Designing a minibinder against a Pseudanabaena nucleotidyltransferase domain

The site on this nucleotidyltransferase domain-containing protein from Pseudanabaena posed a problem of mixed chemistry. Aromatic and aliphatic side chains lay among acids and bases, so a binder had to cover nonpolar surface without leaving the neighbouring charges short of partners. All structures and effects on binding described here came from computation, and nothing was measured in the laboratory.

Target sequence: MSKTALELTLHERKAYCPARNLDSLQDEARWTEAWKIVHKIASLLRDRYRTKQIIVFGSLTNKERFTRYSDIDLAISGLTFKQFYQAVDDIELLARDFKVDLVNLDRCRQSVAERINREGLAI

Starting binder, a 66-residue minibinder: SYYPSREFFKLMRKIVKRFDAAKTKEAKKKLIKDVKRKLENGEFDGFSEEEKENMRALIKELEEEL

Structure prediction before any mutation:
Amino acid sequence: MSKTALELTLHERKAYCPARNLDSLQDEARWTEAWKIVHKIASLLRDRYRTKQIIVFGSLTNKERFTRYSDIDLAISGLTFKQFYQAVDDIELLARDFKVDLVNLDRCRQSVAERINREGLAI
Amino acid sequence: SYYPSREFFKLMRKIVKRFDAAKTKEAKKKLIKDVKRKLENGEFDGFSEEEKENMRALIKELEEEL
Repeated sequence: MSKTALELTLHERKAYCPARNLDSLQDEARWTEAWKIVHKIASLLRDRYRTKQIIVFGSLTNKERFTRYSDIDLAISGLTFKQFYQAVDDIELLARDFKVDLVNLDRCRQSVAERINREGLAI
Repeated sequence: SYYPSREFFKLMRKIVKRFDAAKTKEAKKKLIKDVKRKLENGEFDGFSEEEKENMRALIKELEEEL
């Protein structure tokens, strides 16, 4: 009797690539949670501040590049300097165990703003 | 790069927190005066010119709020 494909069990498939499958599931779950946090941050920015633009950039825009160790990269405009640093504090509390790196589009160099606008995802 | 130094970012957050926490206009003025004095004395010269210009812009905004 020959062994069929069905007799290659879940056990044999797990033994083949168990660590890779767990890592990919953790990375995907982290990516999904990061986007949930981003949407909460966007709501806070719109509700508490008169934010003009919110742009997600970096690895969060590409699921295949995002890992459980990745930061959330955001760029925003329409805040005063004081409001920007107040928003950093508010965002840090909301983000829990995510590190959120925040760019002020109104104060960065034009080349940086252009790159973020070109490569980022406006939300 | 896209980001200021970690040390600069912490300092800017601290200035805003202290300004908001100050209970009187005179305490807010004293904070601004102290930051200006440190800029003039070179105490922040470890930061880039771009970072120092952003600090001056923050201070101008805070003065205008008073």

The binder's first and third helices lay against a target helix bearing Phe81, Lys82, Tyr85, Val88, Asp89 and Glu92, while its N-terminal loop reached the target's strands around Asp73 and Asp101. Each trial changed the binder and compared it with the current lead, initially the starting design.

1. Valine 16 was changed to phenylalanine and leucine 62 to isoleucine. Val16, in the first helix, had rested on the target's Lys82 and Tyr85, and Leu62, in the third, on Lys82. The predicted binding verdict was strongly unfavorable, and the pair was dropped. Phe16 kept Lys82 but lost Tyr85, Ile62 made no lasting contact, and binder Asp20 lost its hydrogen bond to target Gln86. The ring may have been too bulky, although the effects of the two changes could not be separated.

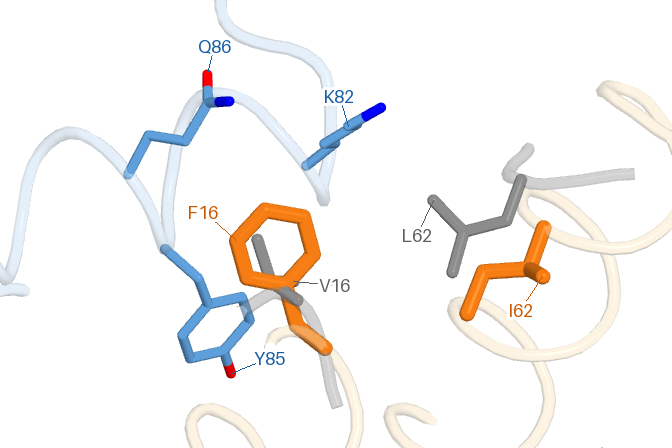
Valine 16 to phenylalanine and leucine 62 to isoleucine, with old side chains gray, new ones orange, and the target's Lys82, Tyr85 and Gln86 blue. Here and below, any dashes link polar atoms that lie close in one sampled model; a bond that most other predictions lack is treated as absent in the text.

2. Glutamate 65, which lay against the target's Lys82 and formed a salt bridge with it, was changed to aspartate. This appeared to have little effect on predicted binding, and the lead stood. Asp65 gave up the packing but kept the salt bridge, suggesting that a shorter acid could serve equally well at this end of the third helix.

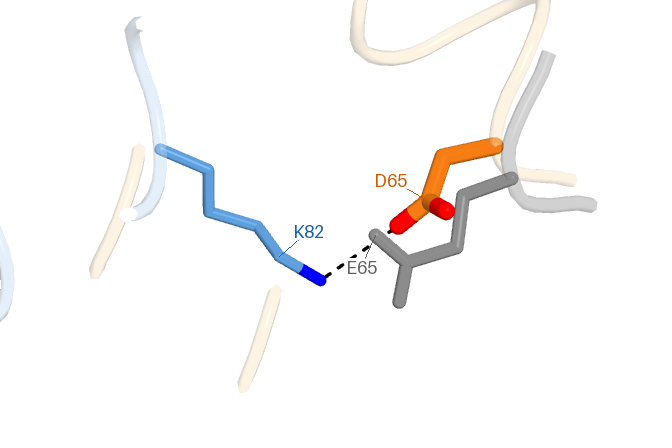
Glutamate 65 to aspartate, with the target's Lys82.

3. Valine 16, seated against the target's Lys82 and Tyr85, was changed to glutamine. With this change engineered in, the target was predicted to find the binder a far looser partner, and valine was retained. The complex could not be modelled with confidence, so no new contacts could be assigned. Like phenylalanine, glutamine is larger than valine, and its amide may also have been costly to bury.

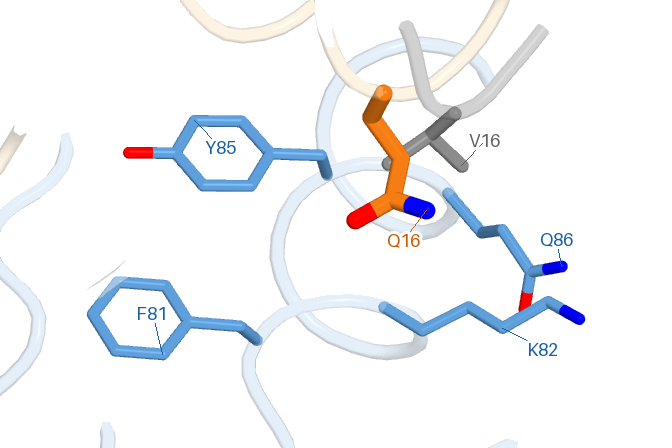
Valine 16 to glutamine, with the target's Phe81, Lys82, Tyr85 and Gln86.

4. Lysine 33, in the second helix and without a persistent target contact, was changed to alanine. Relative to the current lead, the variant was a roughly equivalent binder in prediction and was not adopted. Ala33 likewise stayed clear of the target, which probably explained why the charge was dispensable.

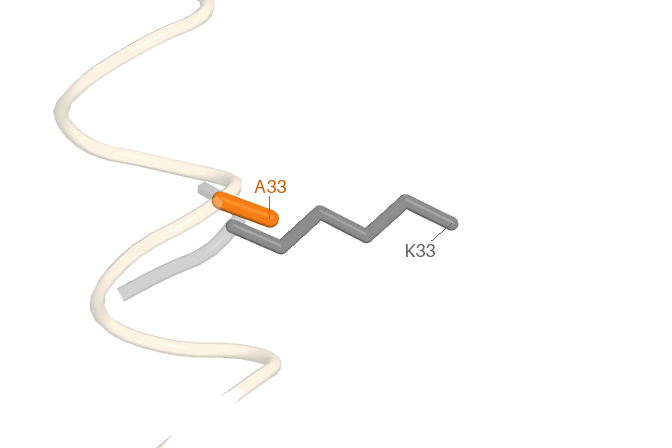
Lysine 33 to alanine, with no target residue near enough to draw.

5. Serine 1 was changed to glutamine and methionine 12 to leucine. The terminal serine had only grazed the target's Arg109, whereas Met12, in the first helix, had rested on Phe81 and Tyr85. Predicted affinity more or less stayed put, as did the lead. Gln1 brushed target Val112, and Leu12 met both aromatic rings, apparently supplying much the same nonpolar surface as methionine.

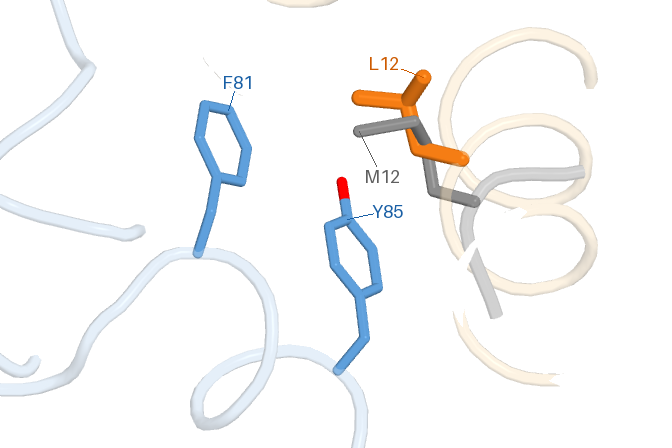
Methionine 12 to leucine, with the target's Phe81 and Tyr85.

6. Arginine 13 was changed to glutamine. From the first helix it had lain across the target's Val88 and formed salt bridges with Asp89 and Glu92. So edited, the binder was expected to bind less strongly, and arginine was kept. Gln13 still covered Val88 and hydrogen-bonded to both acids. Since it reached the same partners, the missing positive charge was the likely cause.

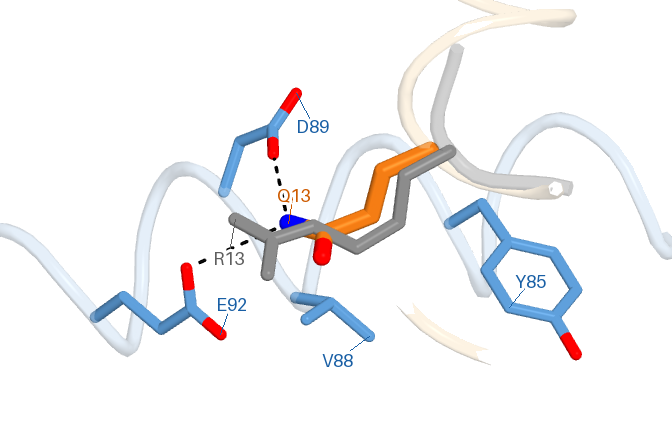
Arginine 13 to glutamine, with the target's Tyr85, Val88, Asp89 and Glu92.

7. Phenylalanine 8 and methionine 12 were both changed to leucine. Phe8, in the first helix, had skimmed the target's Tyr85, and Met12 had contacted Phe81 and Tyr85. The computed verdict on binding was neutral, leaving the lead in place. Leu8 had no stable contact with the target, while Leu12 again met both rings, so the main nonpolar packing seemed to have been preserved.

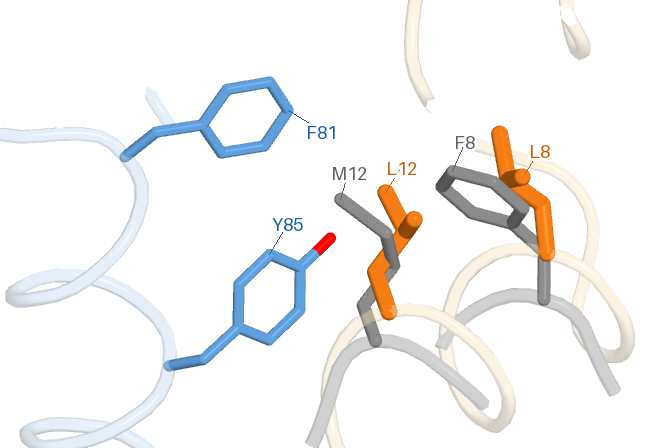
Phenylalanine 8 and methionine 12 to leucine, with the target's Phe81 and Tyr85.

8. Tyrosine 2 was changed to isoleucine and phenylalanine 9 to valine. Tyr2, in the N-terminal loop, had lain on the target's Phe57 and Val112 and hydrogen-bonded to Arg115; Phe9, in the first helix, had covered Phe84, Tyr85 and Val88. The pair appeared to improve predicted binding and became the current lead. Ile2 retained only Val112, Val9 made glancing contact with Tyr85 and Val88, and binder Val16 slipped off Tyr85. These thinner contacts did not account for the gain, and neither change could be credited alone.

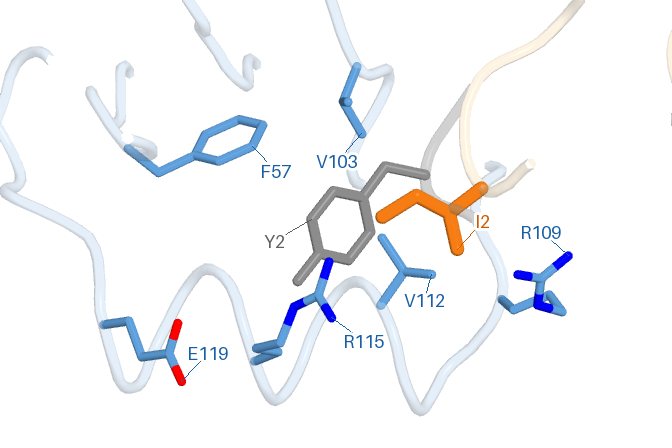
Tyrosine 2 to isoleucine, with target residues including Phe57, Val112 and Arg115.

9. Glutamate 53, a third-helix residue with no regular partner on the target, was changed to aspartate. The target was predicted to find this an essentially unchanged partner, and the change was set aside. Asp53 also found no contact, so shortening the acid presumably left the interface undisturbed.

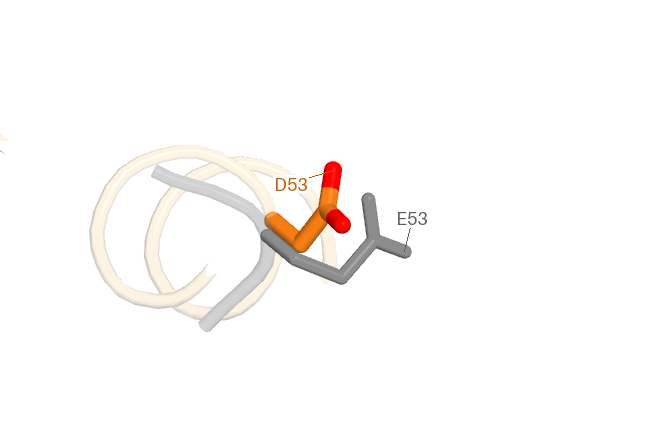
Glutamate 53 to aspartate, with no target residue within drawing range.

10. Valine 16, which now rested on the target's Lys82 alone, was changed to arginine. Against the current lead, this made a far poorer predicted binder, and it was discarded. No reliable bound arrangement emerged. Repulsion from Lys82 may have contributed, but phenylalanine, glutamine and arginine all exceed valine in size, making limited room the simplest common explanation.

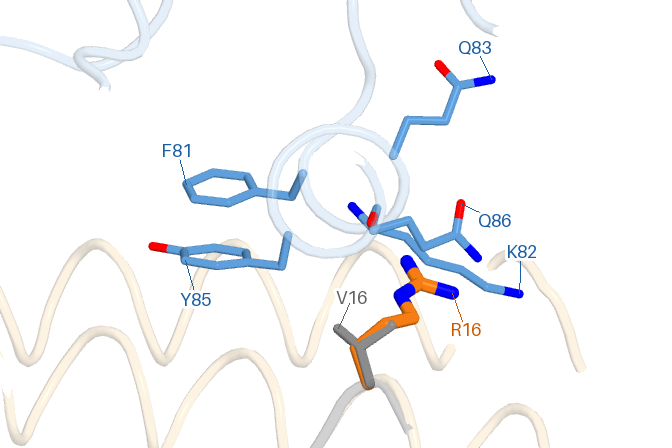
Valine 16 to arginine, laid onto the earlier design's pose, with target residues including Phe81, Lys82 and Tyr85.

11. Lysine 17, which formed a salt bridge from the first helix to the target's Asp89, was changed to arginine. Predicted affinity increased, and the variant became the current lead. Arg17 kept the salt bridge, and binder Val16 regained its contact with target Tyr85. A guanidinium group can engage a carboxylate through paired hydrogen bonds, which may have seated the helix more firmly.

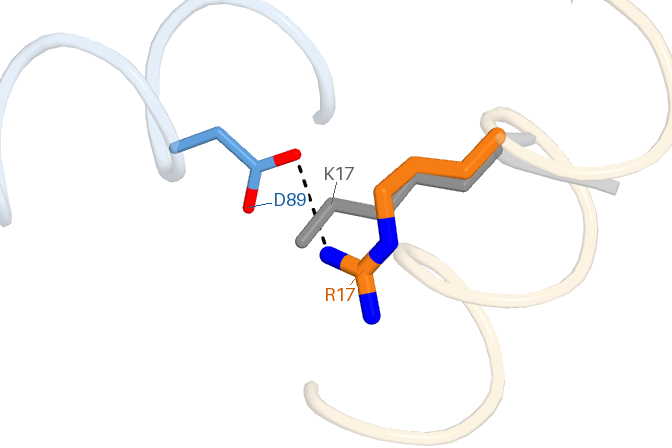
Lysine 17 to arginine, with the target's Asp89.

12. Phenylalanine 8, only lightly in touch with the target's Tyr85, was changed to methionine. The edited binder was expected to bind far less strongly and was not kept. Met8 made no lasting contact, binder Val16 lost Tyr85, and binder Arg6 gained a salt bridge to target Asp101. These shifts hardly explained so large a loss. Leucine had been tolerated here, but in a design that still had Phe9, so the ring may have mattered more once its neighbour was a valine.

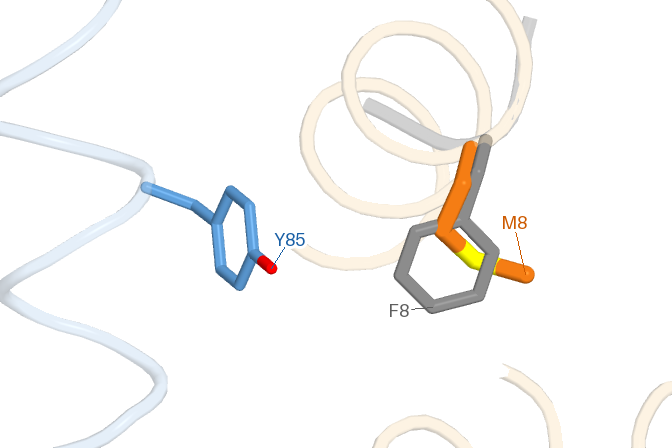
Phenylalanine 8 to methionine, with the target's Tyr85.

13. Glutamate 53 and asparagine 54 were both changed to aspartate. In the third helix, Glu53 had been free of the target and Asn54 had rested against its Phe81. The predicted binding verdict was unfavorable, and the lead was kept. Asp54 stayed on Phe81 and formed a salt bridge with target Arg107, which Asp53 grazed. In the binder's loop, however, Ile2 lost target Val112, and Tyr3 lost Asp73 and Asp101. New charge pairing may have drawn the binder into a position that suited its loop less well.

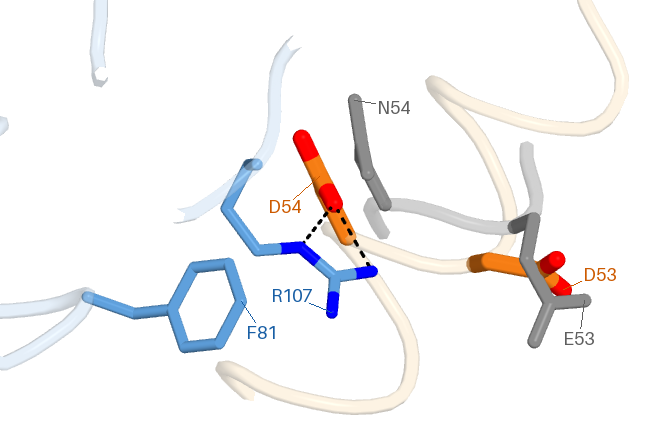
Glutamate 53 and asparagine 54 to aspartate, with the target's Phe81 and Arg107.

14. Glutamate 53, still without a target contact, was changed to aspartate on its own, now in the lead containing Arg17. The change appeared to leave computed binding much as it was and was not carried forward. Asp53 again had no steady partner. This pointed to aspartate 54, alone or in combination, as the source of the preceding loss.

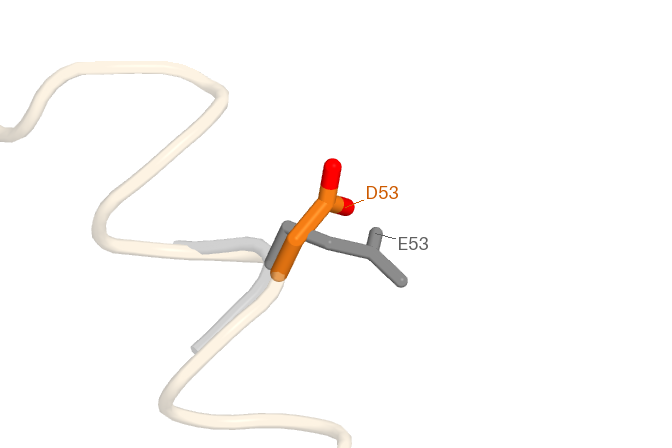
Glutamate 53 to aspartate, with no target residue close enough to show.

15. Glutamate 61 was changed to alanine and glutamate 65 to asparagine, both in the third helix. Glu61 had lain against the target's Thr80 and Phe81 and hydrogen-bonded to the backbone of Phe81 and Lys82; Glu65 had paired with the charge of Lys82. The target was predicted to find the result a much looser partner, and both acids were retained. Ala61 only brushed Phe81, and Asn65 only brushed Lys82. A carboxylate suits the exposed backbone amides at the start of a helix, so losing that anchor and the salt bridge together probably weakened this region.

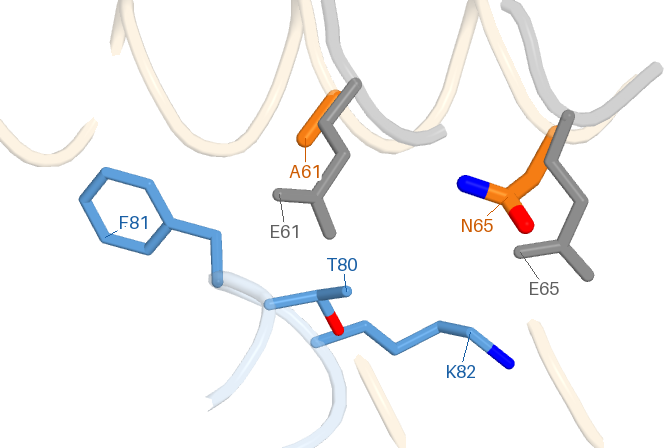
Glutamate 61 to alanine and glutamate 65 to asparagine, with the target's Thr80, Phe81 and Lys82.

16. Leucine 58 was changed to arginine and glutamate 65 to leucine. Leu58, in the third helix, had rested on the target's Phe81, and Glu65 had formed its salt bridge with Lys82. Relative to the current lead, the variant was a far poorer binder in prediction and was dropped. Arg58 still touched Phe81 but pressed against the similarly charged target Arg107, while Leu65 offered Lys82 only nonpolar contact. Binder Tyr3 and Asp20 also lost their hydrogen bonds to target Asp73 and Gln86. Repulsion and the missing salt bridge could each have contributed.

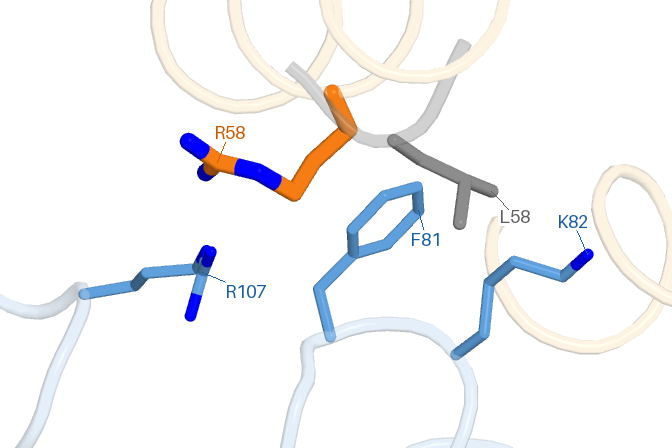
Leucine 58 to arginine, with the target's Phe81, Lys82 and Arg107.

The best design overall was that of trial 11, combining tyrosine 2 to isoleucine, phenylalanine 9 to valine and lysine 17 to arginine. It was predicted to bind far better than the starting design, through a confidently modelled interface.

Final binder: SIYPSREFVKLMRKIVRRFDAAKTKEAKKKLIKDVKRKLENGEFDGFSEEEKENMRALIKELEEEL

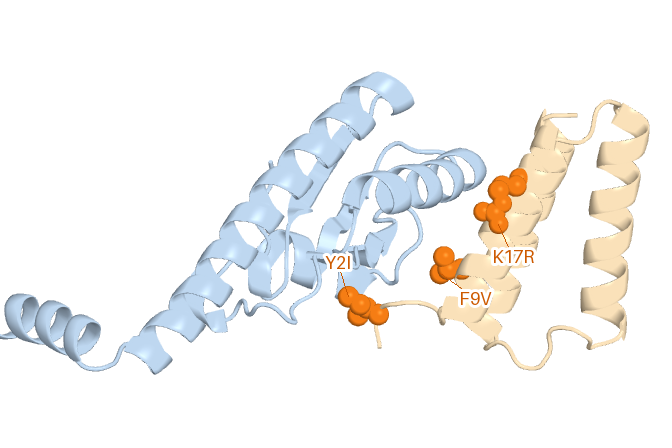
The final complex, with the target pale blue, the binder pale orange, and side chains that differ from the start as orange spheres.

The predictions favored a compact nonpolar centre flanked by complementary charges. In the binder's first helix, this meant methionine or leucine at 12, a small valine at 16 against the target's Lys82 and Tyr85, and arginines at 13 and 17 facing Asp89, with Arg13 also reaching Glu92. In the third helix, the favored design placed Asn54, Ala57 and Leu58 on target Phe81, Glu61 at the backbone of Phe81 and Lys82, and an acid at 65, which shared Lys82 with binder Asp20. In the loop, Ile2, adopted together with Val9, finally lay on target Phe57 and Val112, while Tyr3, never varied, hydrogen-bonded to Asp73.

The predictions disfavored larger residues at binder position 16, loss of the charge at 13, and methionine at 8 beside Val9. On the evidence of paired changes only, they also argued against an acid at 54, a base at 58 near the target's Arg107, and removal of the acids at 61 and 65.